# A minibinder for DNA polymerase III subunit gamma/tau

An arginine on a loop between two strands marks this site on DNA polymerase III subunit gamma/tau from Paracoccaceae. Arginine offers a partner both a charged, hydrogen-bonding tip and a long stem to rest against. The site also includes other basic residues and a helical surface rich in leucine.

Target sequence: MKLSTRTDISAPAGFVFGRLADFGGFERVAMRRGITLKRLDTLNEPGAGMSWDIGFRFRGKQRQMITDVKRFEVPELIVYEGVSNSFEAVMDFDLTDLSRTRTRLQVGLELKPRSLGARLMIQSAKLGKGNLERRFKERIEQFAQDIERQHEKIV

Starting binder, 75 residues in three helices: NDEDEEEARAQHERLKVRLAAYLRRRTDLSDAEAEEAADQLLAFYAALQPFIDEEKDDDEVMDHSERIVDGYLAA

Structure prediction before any mutation:
Amino acid sequence: MKLSTRTDISAPAGFVFGRLADFGGFERVAMRRGITLKRLDTLNEPGAGMSWDIGFRFRGKQRQMITDVKRFEVPELIVYEGVSNSFEAVMDFDLTDLSRTRTRLQVGLELKPRSLGARLMIQSAKLGKGNLERRFKERIEQFAQDIERQHEKIV
Amino acid sequence: NDEDEEEARAQHERLKVRLAAYLRRRTDLSDAEAEEAADQLLAFYAALQPFIDEEKDDDEVMDHSERIVDGYLAA
Repeated sequence: MKLSTRTDISAPAGFVFGRLADFGGFERVAMRRGITLKRLDTLNEPGAGMSWDIGFRFRGKQRQMITDVKRFEVPELIVYEGVSNSFEAVMDFDLTDLSRTRTRLQVGLELKPRSLGARLMIQSAKLGKGNLERRFKERIEQFAQDIERQHEKIV
Repeated sequence: NDEDEEEARAQHERLKVRLAAYLRRRTDLSDAEAEEAADQLLAFYAALQPFIDEEKDDDEVMDHSERIVDGYLAA
């Protein structure tokens, strides 16, 4: 199953990429929400090969996902791969310069099921795919607006 | 809140039992396999709740889940 959306951001691509690559910030938010993150790589700088063992409780059960940065091409592309017992996931963030002050963000999410339960989930999601696509777009637009607000504070 | 989350967890457990039983009747899955598949499907519904703005009672969730299982097995 694939979801994708596109939005434009009133900020330079380098700034937008820097927000996407703020893994320390994302880790701090996750810890405040009770999500455990364990780094599996030993890299000192952001880049391809960064990896996390992500753990969380949901509906009474401890759940796990291993996530890797597969591509990290500053300032235009980040590709994540995630694997759980239910899914393989690929998420990509693609940035295109529209101008020195404007950036186009394209976000894609692909899910491949690994279990019967996950296949049933995909079948259920196809019946409501329009709602999923709309909500995915709304979440990405909110994220993009947050980046714009952060940029406005320093200009 | 705590009360809403406890009720959601209780609903999940009730429906997991019912859906696992349905899967065992319709498939050759073991008890453990049926329970895992039921958990995964119901966890997906819970993850979608912020996206769909609908709450469903136990029977509505079961009816939908049974239709999804039946459609998958018929394919």

None of these binders was made or tested, so all structures and binding effects are predictions. Each mutant was built on the best design so far, and its mutations were carried forward only if predicted binding improved.

## Along the target's loops

The A46T mutant's predicted binding fell below that of the starting design. On binder helix 2, A46 had rested against target F58 and the loop arginine, R59. The mutant could not be placed reliably on the target, so the cause is uncertain, though threonine branches close to the backbone and suits helices less well than alanine.

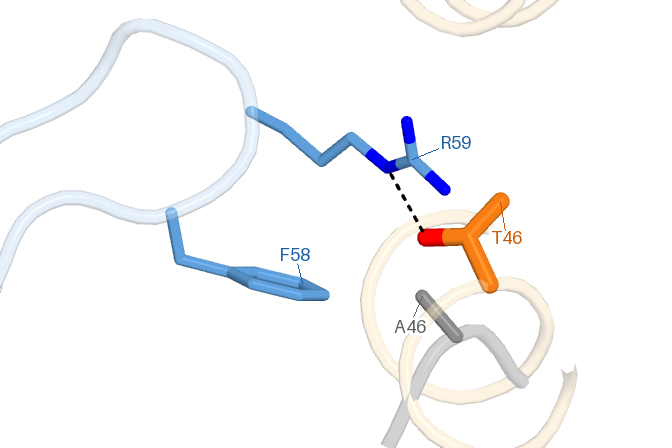
A46T beside target F58 and R59, with the old side chain gray, the new one orange and target residues blue. The close-ups each come from a single predicted structure, whose polar contacts are dashed; the text follows the consensus of the predictions, so the two can differ.

With Q40A, predicted binding went down. This helix 2 glutamine had hydrogen-bonded to target S86 and S115 and lain against G117. No dependable complex emerged, but a methyl group cannot make those bonds, which probably explains the loss.

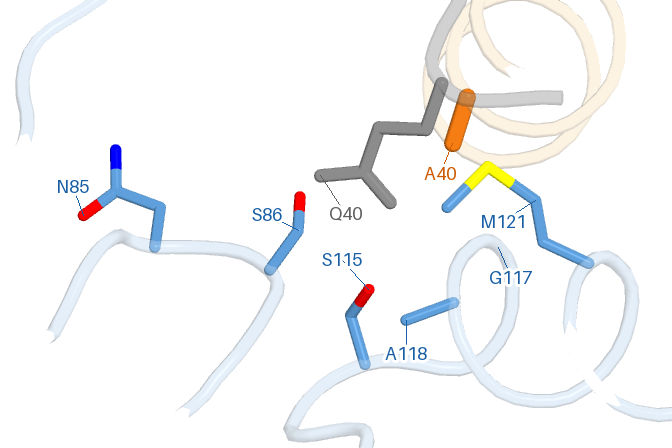
Q40A with target S86, S115, G117 and their neighbors.

The computed outcome of A8K was a loss of binding. A8, on binder helix 1, had only grazed target R59. The mutant's placement was uncertain, although a long, positive lysine might crowd or repel that arginine.

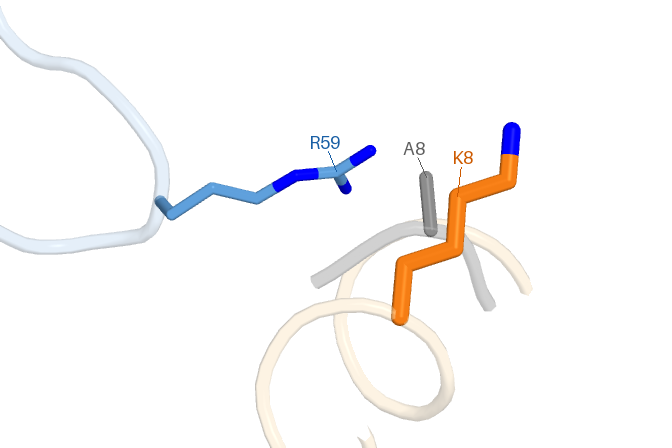
A8K beside target R59.

## Against the target's helices

Versus the starting design, F51H was predicted to bind worse. Near the end of binder helix 2, F51 had leaned on target R135 and shared a backbone hydrogen bond with it. The smaller, more polar histidine may cover the arginine less well, but there was no trustworthy structure to check.

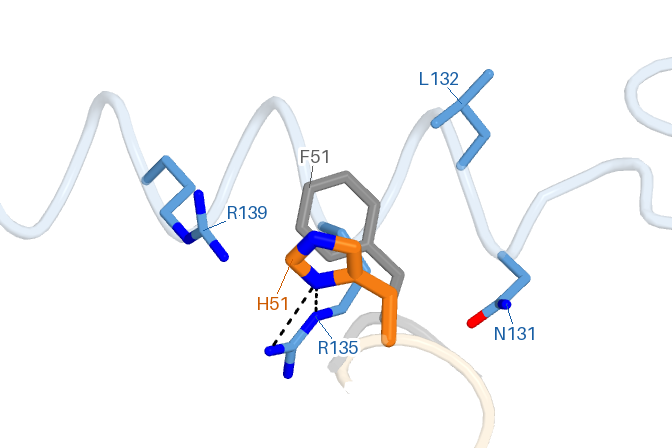
F51H among target N131, L132, R135 and R139.

Had L48I+Y72D been adopted, the expected hold on the target would have been weaker. Binder L48 had only brushed target L132, whereas Y72, on helix 3, had covered target L116, R119 and L120. Trading that ring for a short acid beside two leucines seems the likelier cause, but the mutations came together and the complex was unresolved.

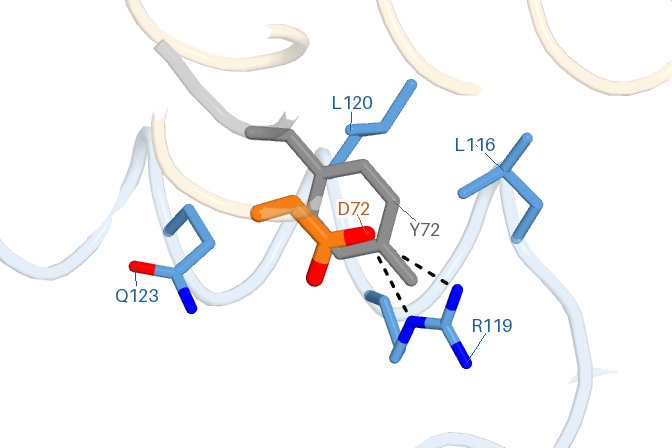
Y72D with target L116, R119, L120 and Q123.

What H64M did to predicted binding was weaken it. H64, on binder helix 3, had made only glancing contact with target S124. A polar ring may suit that serine better than methionine does, though the mutant gave no reliable geometry to support this.

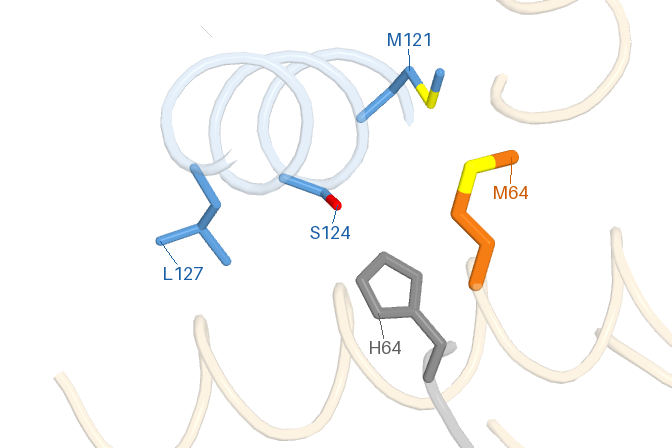
H64M near target M121, S124 and L127.

The L41Y mutant far outperformed the starting design in predicted binding. On binder helix 2, leucine had touched target L120 and M121, and tyrosine kept both while reaching G117. Glycine leaves an open patch on a helix, which a flat ring plausibly covered. Although binder F44 lost contact with target A125, and binder A46 with target R59, L41Y was carried forward.

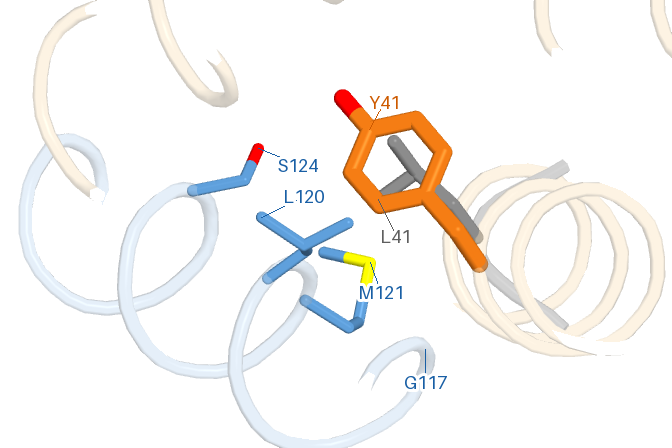
L41Y against target G117, L120, M121 and S124.

## Across binder helices 2 and 3

With A46F+I52Y, predicted binding went up, and both mutations were kept. Binder position 46 exchanged alanine's contact with target F58 for phenylalanine's with R59. At the end of helix 2, I52 had lacked a steady partner, whereas tyrosine reached target G128, N131 and L132. Target R59 also gained hydrogen bonds with binder Q11 and, through the backbone, A8, while losing a salt bridge to binder E5. Either ring could have helped by covering more surface.

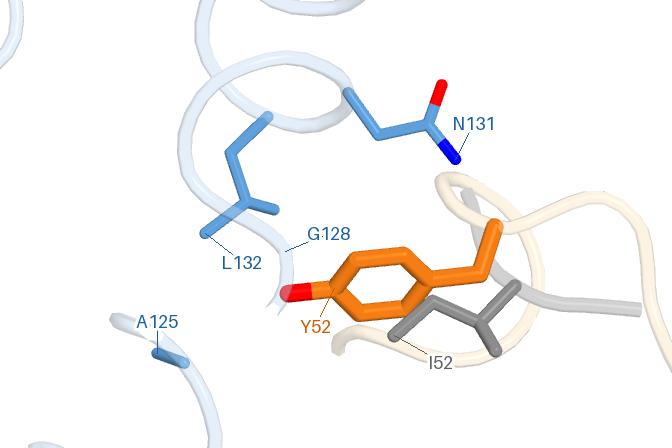
I52Y with target A125, G128, N131 and L132.

The modelled outcome of Y41I was a large loss of binding. Of the tyrosine's target partners, isoleucine retained L120 but gave up G117 and M121, and binder Y52 lost touch with target G128. The branched side chain was probably too short to span the patch.

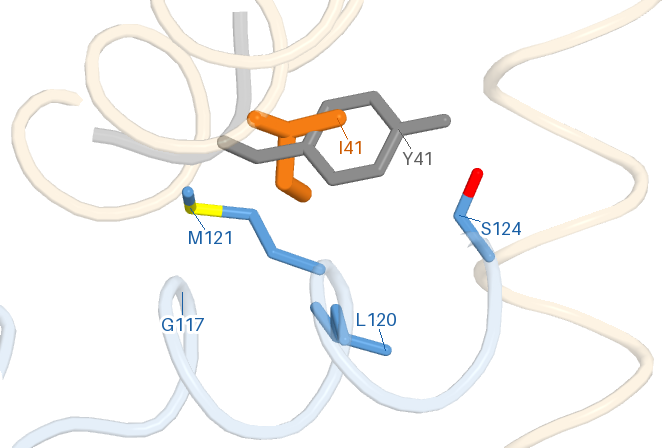
Y41I against target G117, L120, M121 and S124.

Versus the best design so far, F46Q+V69Y was predicted to bind far worse. Binder F46 had lain against target R59, and V69, on helix 3, against target L120. Losing the ring beside the arginine or crowding the leucine could each be responsible, and no credible complex was available to distinguish them.

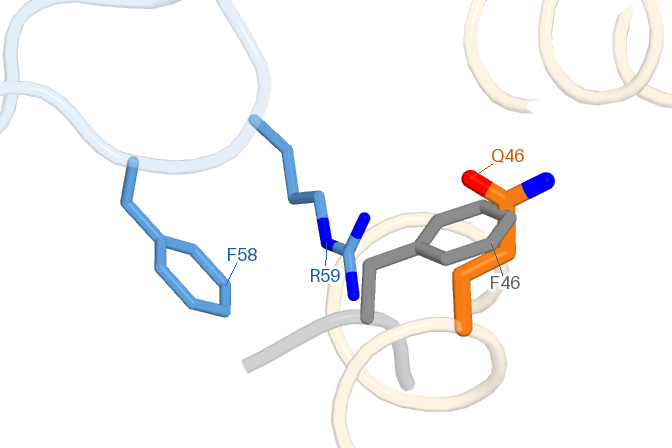
F46Q beside target F58 and R59.

Adopting Y41D+I68V would have loosened the predicted hold greatly. Valine at binder position 68 preserved contacts with target L120, Q123 and S124, but aspartate at 41 kept only L120, and binder Y72 lost its hydrogen bond to target R119. Suspicion falls on the charge placed against a nonpolar patch, although neither mutation was tried alone.

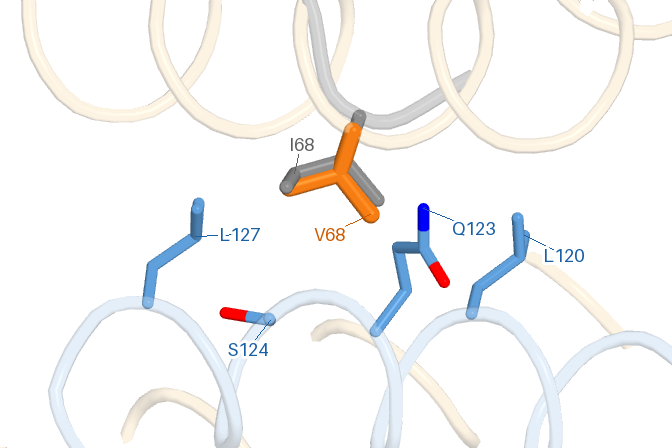
I68V with target L120, Q123, S124 and L127.

What A43Y did to computed binding was reduce it. The helix 2 alanine had scarcely reached target F58 and R63, while tyrosine pressed against both and against F56. The added contacts do not explain the loss, though the ring may have been too bulky to sit comfortably.

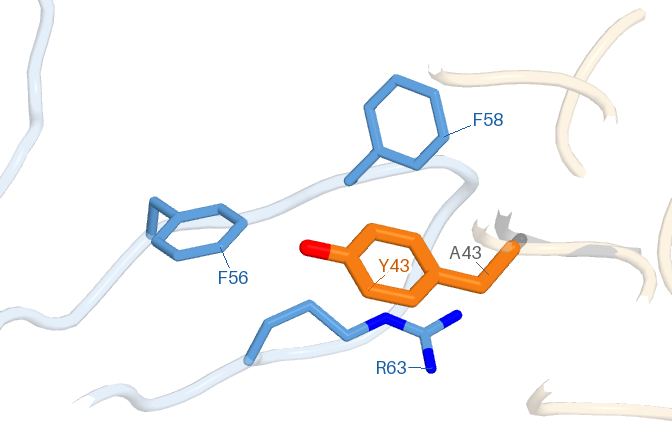
A43Y beside target F56, F58 and R63.

## The polar rim

The R9G+Q40H mutant roughly matched the best design so far in predicted binding and was not kept. On binder helix 1, R9 had rested on target G60, which glycine only skimmed. Histidine at 40 preserved glutamine's hydrogen bond to target S115 and its contacts with S86 and G117, adding N85. It may be a fair polar substitute, although opposing effects could have cancelled.

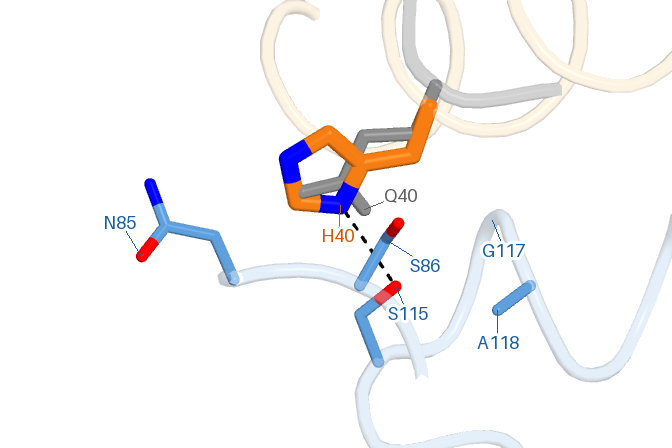
Q40H with target N85, S86, S115, G117 and A118.

With Y45L+D53E, predicted binding stayed about level, so neither mutation was retained. Binder position 45 touched the target only lightly with either side chain. In the binder loop after helix 2, D53 had formed a salt bridge with target R135 that the longer glutamate did not maintain. Such bridges often contribute little when water competes for the charges.

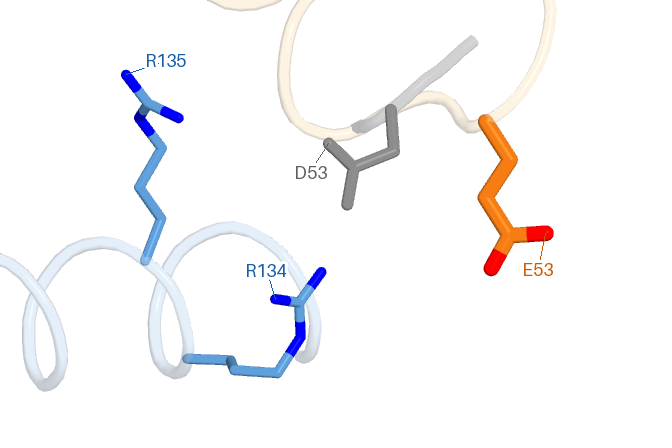
D53E near target R134 and R135.

The computed outcome of E36M was essentially no change in binding, and glutamate stayed. On binder helix 2, E36 had paired with target K61, whereas methionine found no lasting partner. That salt bridge therefore appeared dispensable.

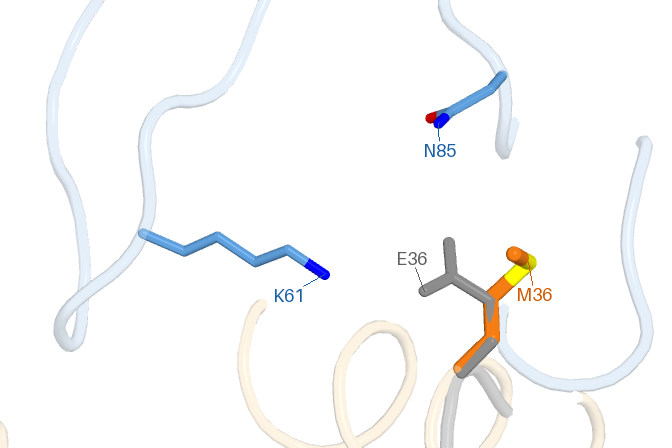
E36M near target K61 and N85.

## Around target M121

Versus the best design so far, Y41F was predicted to bind far worse. Phenylalanine still met target G117, L120 and M121, but among other shifts, binder Q40 lost its packing against target S86 and G117, and binder Y52 against target G128. The side chains differ only by a hydroxyl, so that group evidently mattered, although the contacts showed no hydrogen bond to explain why.

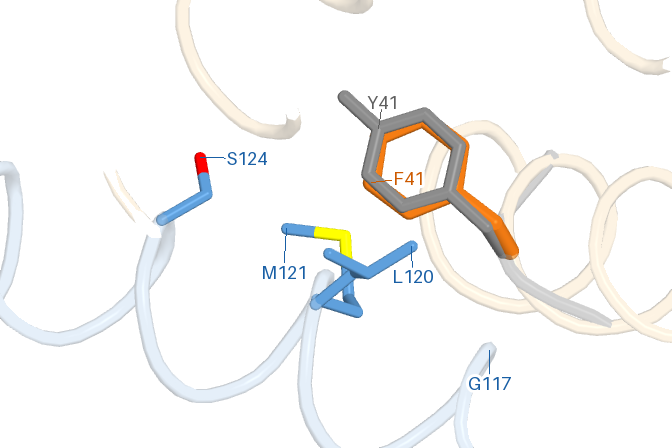
Y41F against target G117, L120, M121 and S124.

With F44G in place, the target was expected to be held more tightly, and the mutation was kept. On binder helix 2, phenylalanine had pressed on target M121, which glycine hardly reached. Binder L29 gained contact with target L116, while binder Q40 lost contact with target S86. Glycine usually destabilizes helices, and these contacts do not readily explain the gain. Perhaps removing the ring let the surfaces settle together.

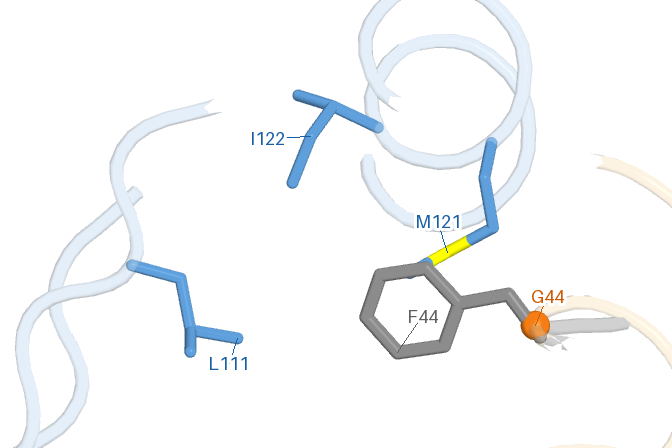
F44G near target L111, M121 and I122.

## The whole interface

The best design overall carried L41Y+F44G+A46F+I52Y and formed a confidently modelled complex, with predicted binding far better than at the start.

Final sequence: NDEDEEEARAQHERLKVRLAAYLRRRTDLSDAEAEEAADQYLAGYFALQPFYDEEKDDDEVMDHSERIVDGYLAA

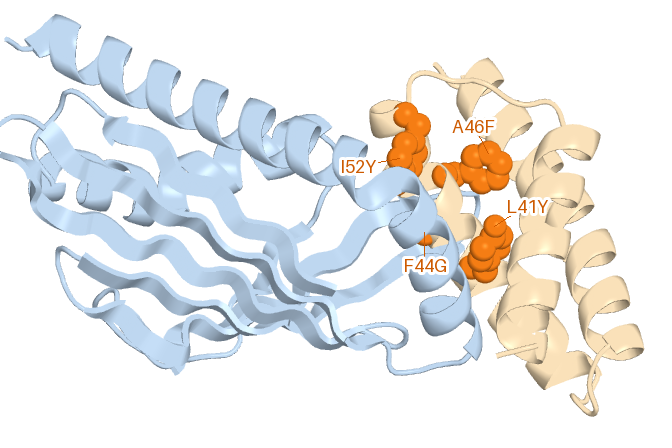
The final complex, with the target pale blue, the binder pale orange and side chains that differ from the start as orange spheres.

The predictions favored, above all, tyrosine at binder position 41, lying across target G117, L120, M121 and S124. Leucine, isoleucine and even phenylalanine fell far short. They also favored aromatic rings at binder 46 and 52, supported only as a pair, against target R59 and the surface around G128. Binder F51 near target R135, and binder I68, V69 and Y72 around target L120, extended the packing, though the helix 3 residues in this group were never changed singly.

Polar side chains were preferred at binder 40 and 64, where they hydrogen-bonded to target S115 and S124, respectively. Small ones did better than rings at binder 43 and 44, while the salt bridges from binder 36 and 53 seemed optional. The predictions argued against lysine at binder 8, threonine at 46, histidine at 51 and, less certainly, acids at 41 or 72, where the target presents a largely nonpolar face.